# A nanobody against a Bacillaceae acyl carrier protein

The acyl carrier protein from Bacillaceae offers a binder a mixed surface. Across the helices and loops of this site, glutamates and arginines lie among aliphatic and aromatic side chains. The chemical problem is to cover the nonpolar patches without stranding a neighbouring charge away from water. In this study, a 121-residue nanobody was varied by a script, each trial building on the best design so far. All structures and effects on binding were estimated by structure prediction, and none was measured.

Target sequence: MINQEKKDHILSLIAEIADIQKDDIKDESTFEEIGMDSLMALELAVRIEREFEVFIQEEELMNLRKVEDVFLFVEQGGFID

Starting nanobody: QVQLVESGGGLVQAGGSLRLSCAASGFTFSEAPMHWYRQAPGKEREWVAAITARTGKTHYADSVKGRFTISRDNAKNTVYLQMNSLKPEDTAVYYCNVMAIDLDGEPGSYWGQGTQVTVSA

Here is the predicted structure of the unmutated complex.
Amino acid sequence: MINQEKKDHILSLIAEIADIQKDDIKDESTFEEIGMDSLMALELAVRIEREFEVFIQEEELMNLRKVEDVFLFVEQGGFID
Amino acid sequence: QVQLVESGGGLVQAGGSLRLSCAASGFTFSEAPMHWYRQAPGKEREWVAAITARTGKTHYADSVKGRFTISRDNAKNTVYLQMNSLKPEDTAVYYCNVMAIDLDGEPGSYWGQGTQVTVSA
Repeated sequence: MINQEKKDHILSLIAEIADIQKDDIKDESTFEEIGMDSLMALELAVRIEREFEVFIQEEELMNLRKVEDVFLFVEQGGFID
Repeated sequence: QVQLVESGGGLVQAGGSLRLSCAASGFTFSEAPMHWYRQAPGKEREWVAAITARTGKTHYADSVKGRFTISRDNAKNTVYLQMNSLKPEDTAVYYCNVMAIDLDGEPGSYWGQGTQVTVSA
């Protein structure tokens, strides 16, 4: 389980990139539901790699579809099996 | 514009070594993790190795672990792939890759043109 500080940081990044309120984001929210297009998802990936020192392979980026996928990815140190 | 230029490929006999370089420009290199991928004829492109920017943490595909070493030189904006104990199965075009925000503030995933590595039996 990702700690609350990292979870909160990730939520803040998503809110900033998608220009929405952090309180409107739920763990189960899909990127489609919160208006996250492919360019925004790529920006998020750049920020996540840099700020959490993790690696996101191109195939893994395509598999990130909801907020909790990002939490799991960061918790695992960058690779989702 | 973000540019990645691979070099150092060539023809080598099995058991040999090669060192690949990827020269980078158009983004803040010191903040970006760097990746190597490869693509063999008739196969999908596969991830090979990555290195983080700040801590230098590395990770490798199982097929190359123990034989390949990724490194970076931030003063030269260059990432390297040292390939030892090469096998014919390592024959591929090797690409470096970065996901970065360019100097105009736009995010992107960028690839070089690739460098051919051919390992003969």

Numbering runs sequentially along each chain and follows no antibody scheme. Substitutions were all in the binder, and target residues are identified as such.

At the start, CDR1 met target Glu49 and Arg50, and CDR2 lay against target Glu53 and Phe55. CDR3 covered the target's helical stretch from Leu39 to Glu49, while framework residues reached target Gln57, Glu58 and Phe79.

## Trial 1

Changing alanine 50 to lysine, arginine 54 to leucine and glycine 108 to threonine was predicted to diminish binding greatly. No reliable complex emerged. In CDR2, Ala50 had rested on target Phe55 and Arg54 had engaged target Glu53. A long, charged lysine may have crowded the ring, although any of the three substitutions could have been responsible.

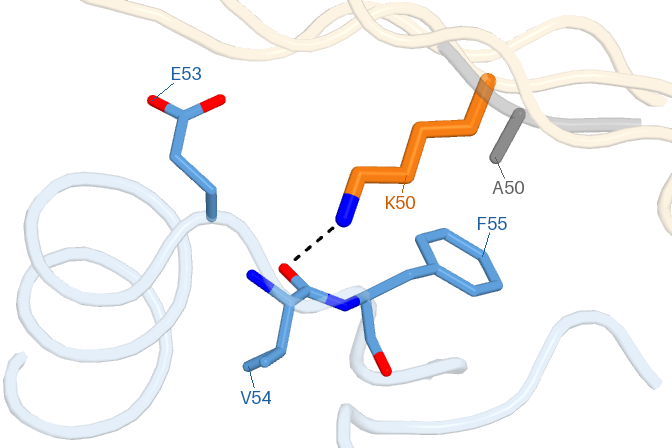
Alanine 50 to lysine near target Glu53, Val54 and Phe55, with the old side chain gray, the new one orange and target residues blue. In every panel, a dashed line is a polar contact in that particular model; the discussion ignores those that don't recur across predictions.

## Trial 2

With proline 33 to alanine, histidine 59 to methionine and aspartate 102 to serine, predicted binding was improved, and all three were carried forward. In CDR1, Ala33 only grazed target Glu49, where proline had packed. In CDR2, Met59 covered target Phe55 and Phe79 as histidine had, and framework Trp111 gained a hydrogen bond to target Glu58. Position 102 made no lasting contact either way, though shedding a negative charge near an acidic protein may have helped.

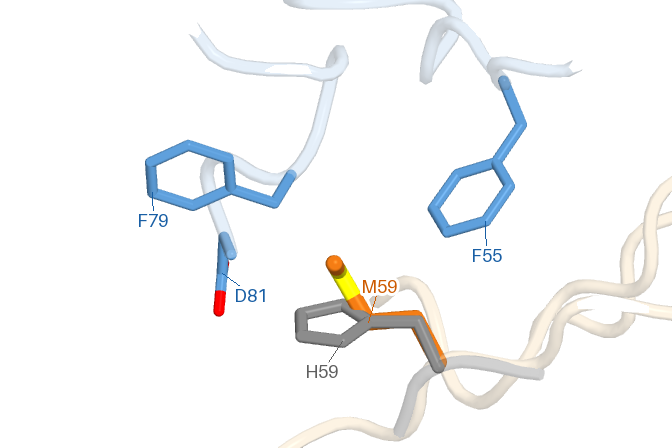
Histidine 59 to methionine beside target Phe55, Phe79 and Asp81.

## Trial 3

Computed binding went down sharply with threonine 52 to arginine and alanine 100 to phenylalanine. Arg52 still lay against target Glu53 and Phe55 but lacked threonine's hydrogen bond to the glutamate. Binder Arg54 also lost its hold on Glu53, and Glu31 left target Arg50. Since position 100 in CDR3 merely brushed target Val46 before and after, crowding within CDR2 seemed the likelier cause.

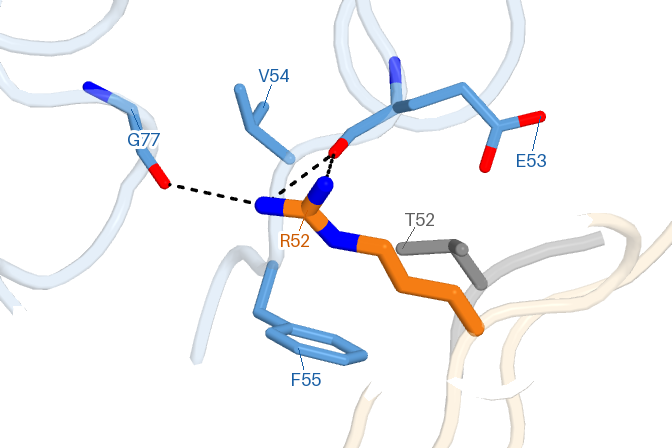
Threonine 52 to arginine among target Glu53, Val54, Phe55 and Gly77.

## Trial 4

A variant combining alanine 50 to serine, arginine 54 to tyrosine and lysine 57 to valine underperformed in silico. Ser50 stayed on target Phe55, and Tyr54 kept the backbone hydrogen bond to target Glu53. However, the side chains removed from positions 54 and 57 had bonded to the backbone of target Arg50 and Glu53, respectively. Losing these links, along with two positive charges near a carboxylate, plausibly contributed.

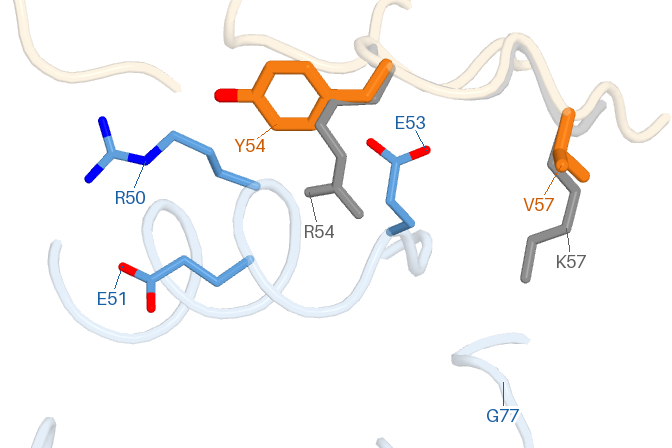
Arginine 54 to tyrosine and lysine 57 to valine, with target Arg50, Glu51, Glu53 and Gly77.

## Trial 5

Three CDR3 substitutions, isoleucine 101 to threonine, proline 107 to leucine and serine 109 to glycine, reduced predicted binding. Leu107 added target Leu42 and Val46 to proline's contacts with Leu39 and Glu43. Yet the smaller, more polar Thr101 no longer covered Val46, Met99 lost target Glu49, and Trp111 lost its bond to target Glu58. These losses apparently outweighed the added packing.

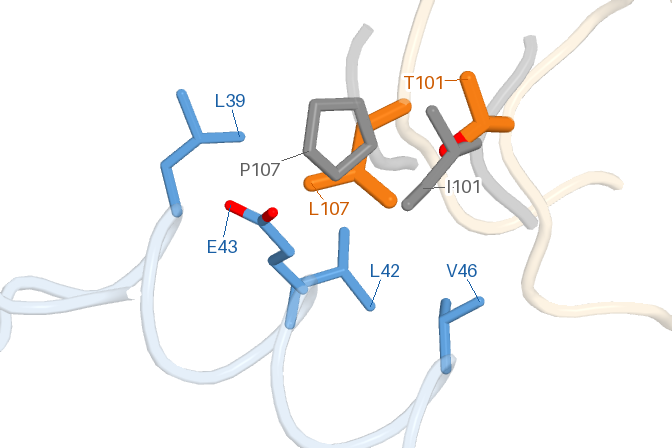
Proline 107 to leucine and isoleucine 101 to threonine, facing target Leu39, Leu42, Glu43 and Val46.

## Trial 6

Proline 107 to isoleucine, made alone, left predicted binding essentially unchanged and was not retained. Isoleucine added target Leu42 to the contacts with Leu39 and Glu43, while Trp111 lost its hydrogen bond to target Glu58. The position evidently tolerated another nonpolar side chain without net benefit.

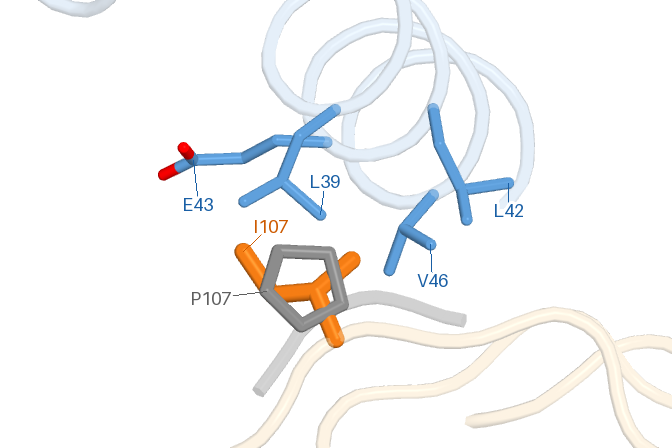
Proline 107 to isoleucine beside target Leu39, Leu42, Glu43 and Val46.

## Trial 7

Threonine 52 to serine was predicted to boost binding, and this variant became the best design so far. Serine preserved the hydrogen bond to target Glu53 and the contact with target Phe55. Ala33 now packed against Phe55 too, and framework Trp47 against target Phe79. Removing a methyl group while keeping the hydroxyl probably let the surfaces settle closer together.

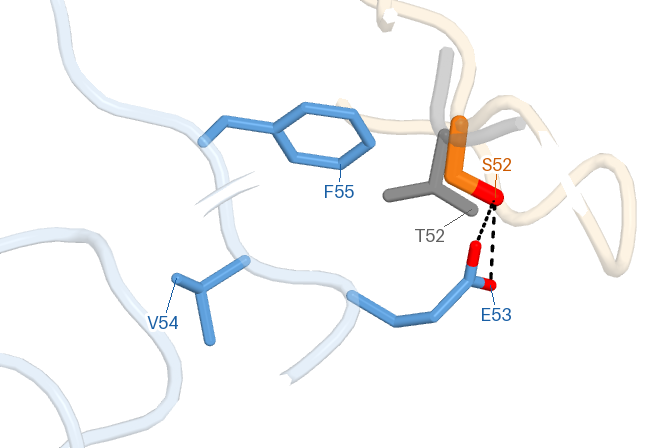
Threonine 52 to serine beside target Glu53, Val54 and Phe55.

## Trial 8

The variant carrying glutamate 31 to aspartate, arginine 54 to histidine and glycine 108 to alanine was inferior by the score. Two salt bridges disappeared: the shorter Asp31 touched target Arg50 without pairing with it, and the largely neutral His54 kept a backbone bond to target Glu53 but no ion pair. Position 108 remained marginal to target Leu42, so the lost charge pairing offered the readiest explanation.

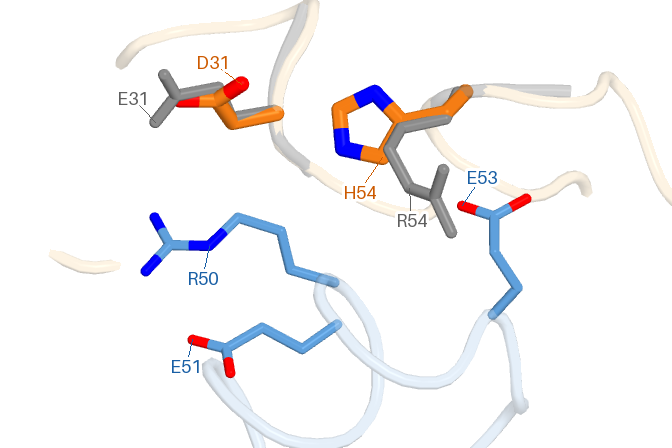
Arginine 54 to histidine and glutamate 31 to aspartate, near target Arg50, Glu51 and Glu53.

## Trial 9

After isoleucine 51 to histidine and proline 107 to lysine, computed binding fell steeply. The complex could not be modelled with confidence. Pro107 had lain against target Glu43, but lysine would also bring charge toward nearby leucines. Ile51 had scarcely met target Phe55; because this residue usually points into a nanobody's core, histidine may have disturbed the support for CDR2.

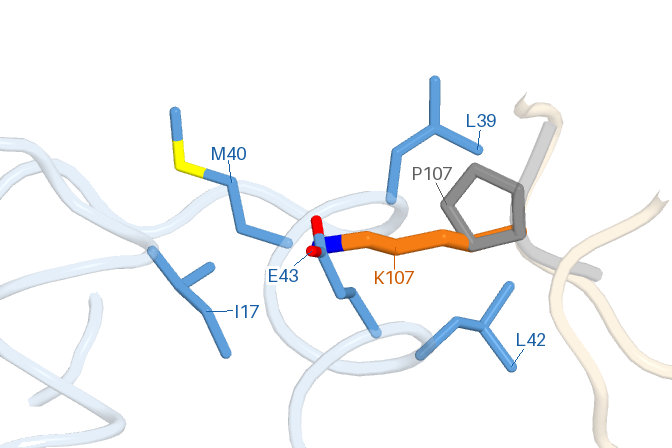
Proline 107 to lysine, overlaid on the earlier design's pose, with target Ile17, Leu39, Met40, Leu42 and Glu43.

## Trial 10

Serine 52 to arginine, paired with methionine 59 to alanine, diminished predicted binding. Ala59 still reached target Phe55 and Phe79. Arg52 bonded to the backbone of target Glu53 in place of serine's hydrogen bond, and binder Thr55 lost its side-chain bond to that glutamate. As in trial 3, a bulky residue here seemed to disrupt its neighbours despite its complementary charge.

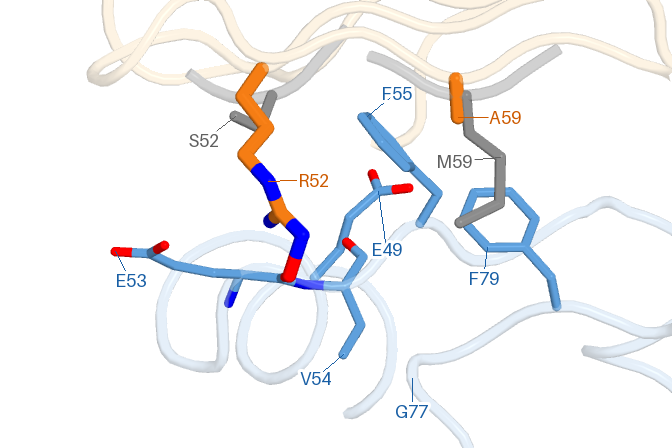
Serine 52 to arginine and methionine 59 to alanine, with target Glu49, Glu53, Val54, Phe55, Gly77 and Phe79.

## Trial 11

Computed binding went down with isoleucine 51 to threonine, arginine 54 to glycine and alanine 100 to valine. Positions 51 and 100 stayed peripheral. Gly54 kept the backbone bond to target Glu53, which needs no side chain, but surrendered the packing and salt bridge. Ser52 also lost its bond to Glu53, suggesting that a more flexible loop gripped less well.

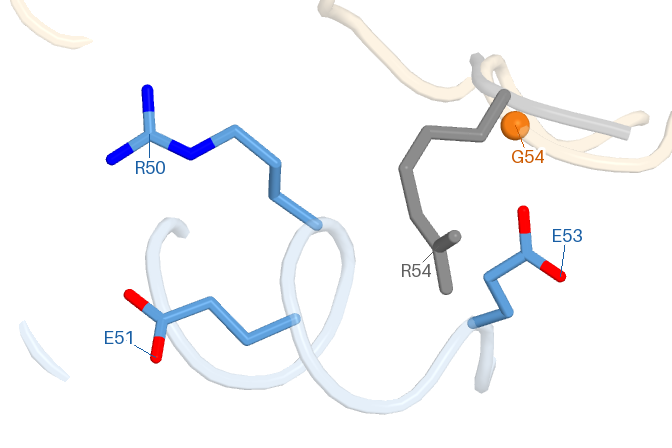
Arginine 54 to glycine near target Arg50, Glu51 and Glu53.

## Trial 12

A design bearing alanine 50 to tryptophan, alanine 53 to lysine and threonine 58 to tryptophan underperformed badly in silico. Trp50 bonded to target Glu49 and spread over target Glu53, Val54 and Phe55, while Lys53 and Trp58 contributed little contact. Meanwhile, Glu31 lost its salt bridge to target Arg50, Ala33 left Phe55, and framework Tyr37 lost its bond to the backbone of target Glu58. The indole at position 50 may have wedged the partners out of register.

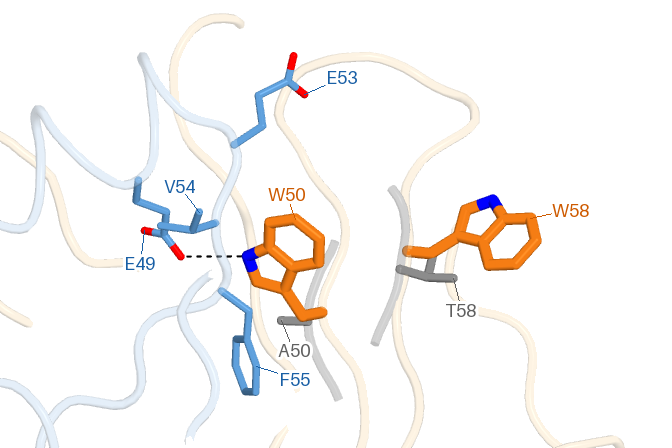
Alanine 50 to tryptophan and threonine 58 to tryptophan, with target Glu49, Glu53, Val54 and Phe55.

## Trial 13

Predicted binding was about the same after threonine 55 to glutamine and asparagine 97 to histidine, and neither was kept. In CDR2, Gln55 retained the packing and backbone bond to target Glu53 but lost the side-chain bond. Arg54 moved against the like-charged target Arg50, and His97 stayed marginal to target Glu58. Fresh packing, including Ala33 on target Glu49, may have offset the costs.

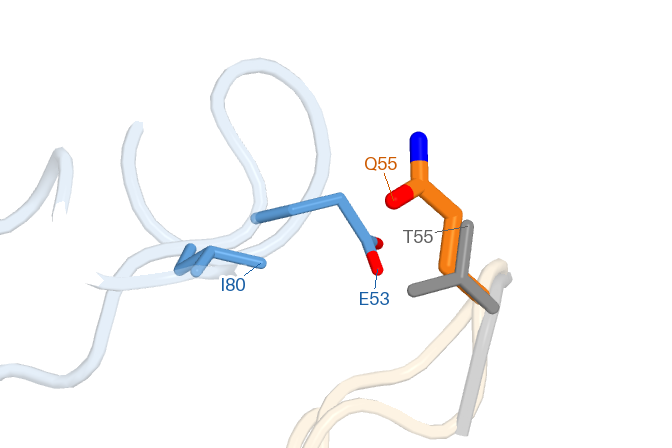
Threonine 55 to glutamine with target Glu53 and Ile80.

## Trial 14

Alanine 50 to serine, threonine 58 to arginine and alanine 100 to serine together caused a large drop in computed binding. No dependable pose was found. Only Ala50 had made substantial contact, with target Phe55. A hydroxyl might suit that ring less well, but Ser50 had been accommodated in trial 4, so the contacts did not explain the collapse.

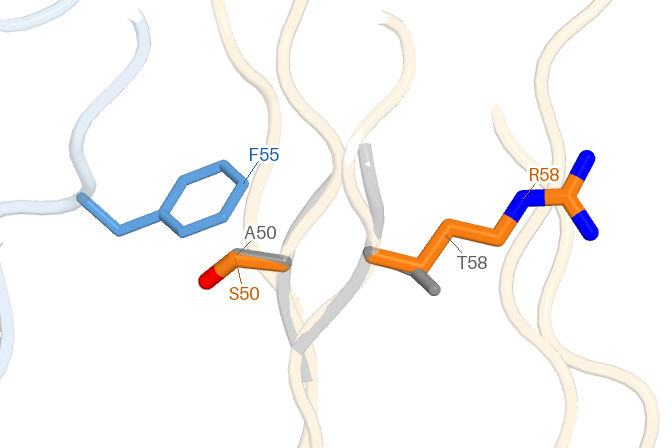
Alanine 50 to serine and threonine 58 to arginine, overlaid on the earlier design's pose near target Phe55.

## Trial 15

The combination of alanine 33 to arginine, isoleucine 51 to valine and glycine 108 to aspartate was far inferior by the score. Its placement on the target was uncertain. Ala33 had fitted against target Phe55, where arginine might have lacked room, and Asp108 would have put a charge near target Leu42. Val51 was chemically the mildest change, though none was isolated.

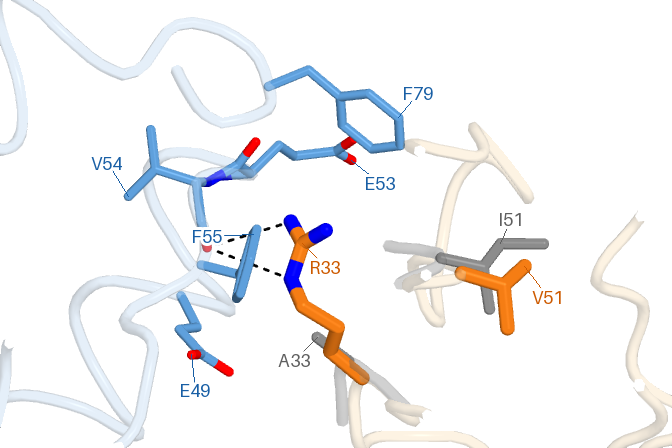
Alanine 33 to arginine and isoleucine 51 to valine, with target Glu49, Glu53, Val54, Phe55 and Phe79.

## Trial 16

With methionine 59 to aspartate and isoleucine 101 to tyrosine, the nanobody outperformed the best design so far in silico, and both were carried forward. Isoleucine had covered only target Val46; Tyr101 also lay against target Glu43 and Arg47 and hydrogen-bonded to Glu43. Ser109 gained packing on target Leu42, and Tyr37 on target Glu58. Asp59 kept target Phe55, although both it and Trp47 lacked contact with Phe79. Tyrosine's pairing of ring and hydroxyl suited this mixed surface and probably drove the gain, though it was not tested alone.

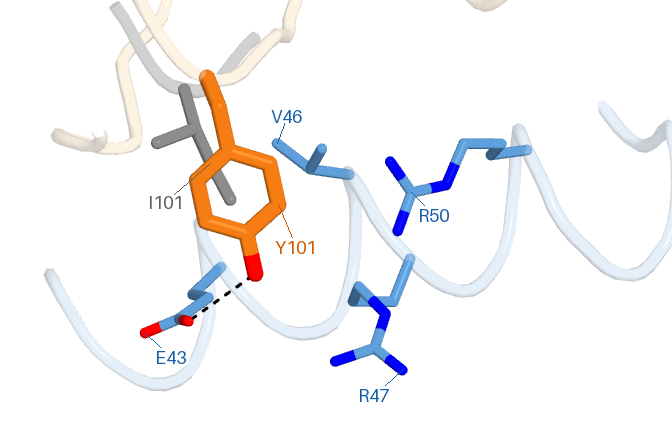
Isoleucine 101 to tyrosine against target Glu43, Val46, Arg47 and Arg50.

## Trial 17

Predicted binding was greatly reduced by lysine 57 to phenylalanine, methionine 99 to alanine and glycine 108 to serine. In CDR3, Met99 had filled the space among target Leu42, Ala45, Glu49 and Ile56, which alanine could hardly reach. Phe57 stayed on target Phe55 but could not make lysine's bond to the backbone of target Glu53. With position 108 still peripheral, the vacated space and missing bond were the likely causes.

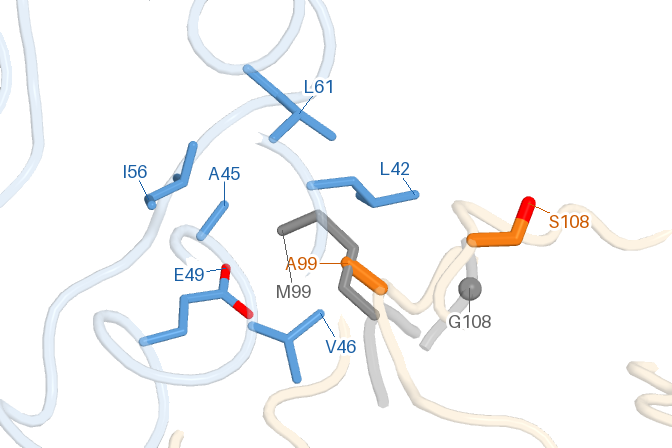
Methionine 99 to alanine and glycine 108 to serine, with target Leu42, Ala45, Val46, Glu49, Ile56 and Leu61.

## Trial 18

Glutamate 31 to aspartate with lysine 57 to arginine made no clear difference to computed binding, and the pair was set aside. Arg57 reproduced lysine's contact with target Phe55 and its bond to the backbone of target Glu53. Asp31 again touched target Arg50 without a salt bridge. That bridge thus appeared dispensable, pointing to position 54 or 108 as the larger cost in trial 8.

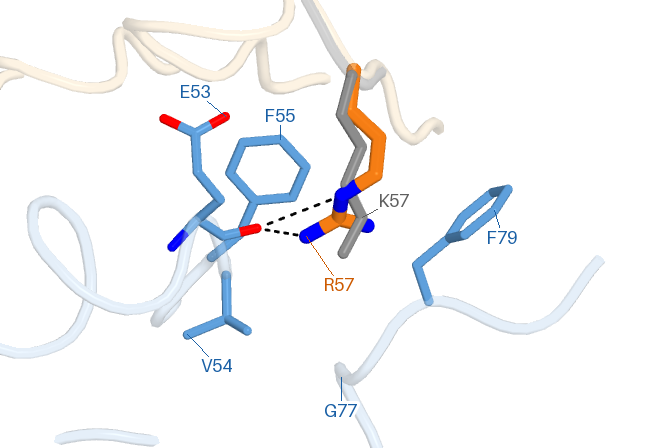
Lysine 57 to arginine near target Glu53, Val54, Phe55, Gly77 and Phe79.

## The resulting design

The overall best came from trial 16 and differed from the start by Ala33, Ser52, Asp59, Tyr101 and Ser102. Its interface was modelled with confidence, and its predicted binding was greatly improved over the starting nanobody's.

Final sequence: QVQLVESGGGLVQAGGSLRLSCAASGFTFSEAAMHWYRQAPGKEREWVAAISARTGKTDYADSVKGRFTISRDNAKNTVYLQMNSLKPEDTAVYYCNVMAYSLDGEPGSYWGQGTQVTVSA

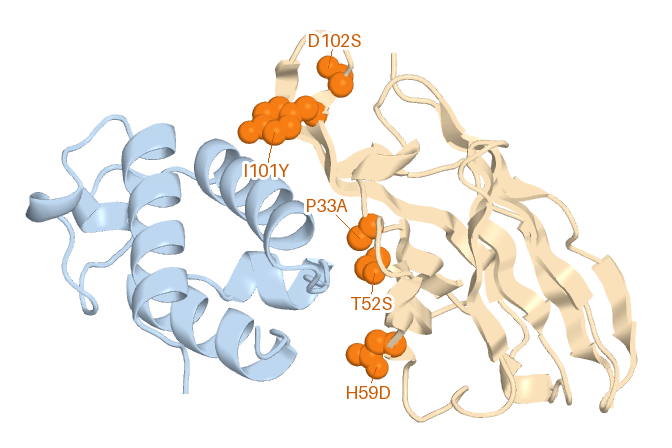
The whole final complex, with the target pale blue, the binder pale orange and the side chains that differ from the start as orange spheres.

## What the target asks of a binder

Around target Phe55, the predictions favored compact side chains: alanine at binder positions 33 and 50, and serine at 52, the only gain traced to a single substitution. Position 59 was more permissive. Target Glu53 was best served by hydrogen bonds from Ser52, Arg54, Thr55 and a lysine or arginine at 57. Every variant lacking Arg54 fared worse, although each carried other changes.

On the target's helical face, the predictions favored a long nonpolar residue such as Met99, a tyrosine at 101 spanning hydrophobic and charged groups, and proline or isoleucine at 107. His35 and Tyr37, which bonded to target Glu49 and the backbone of Glu58, were never varied, nor was Trp47 against target Gln57.

The predictions argued against bulk at binder positions 33, 50 and 52, truncation at 99 and polar replacements at 51, with the caution that this evidence came from combined substitutions. They favored new contacts that left the existing hydrogen bonds and packing in place.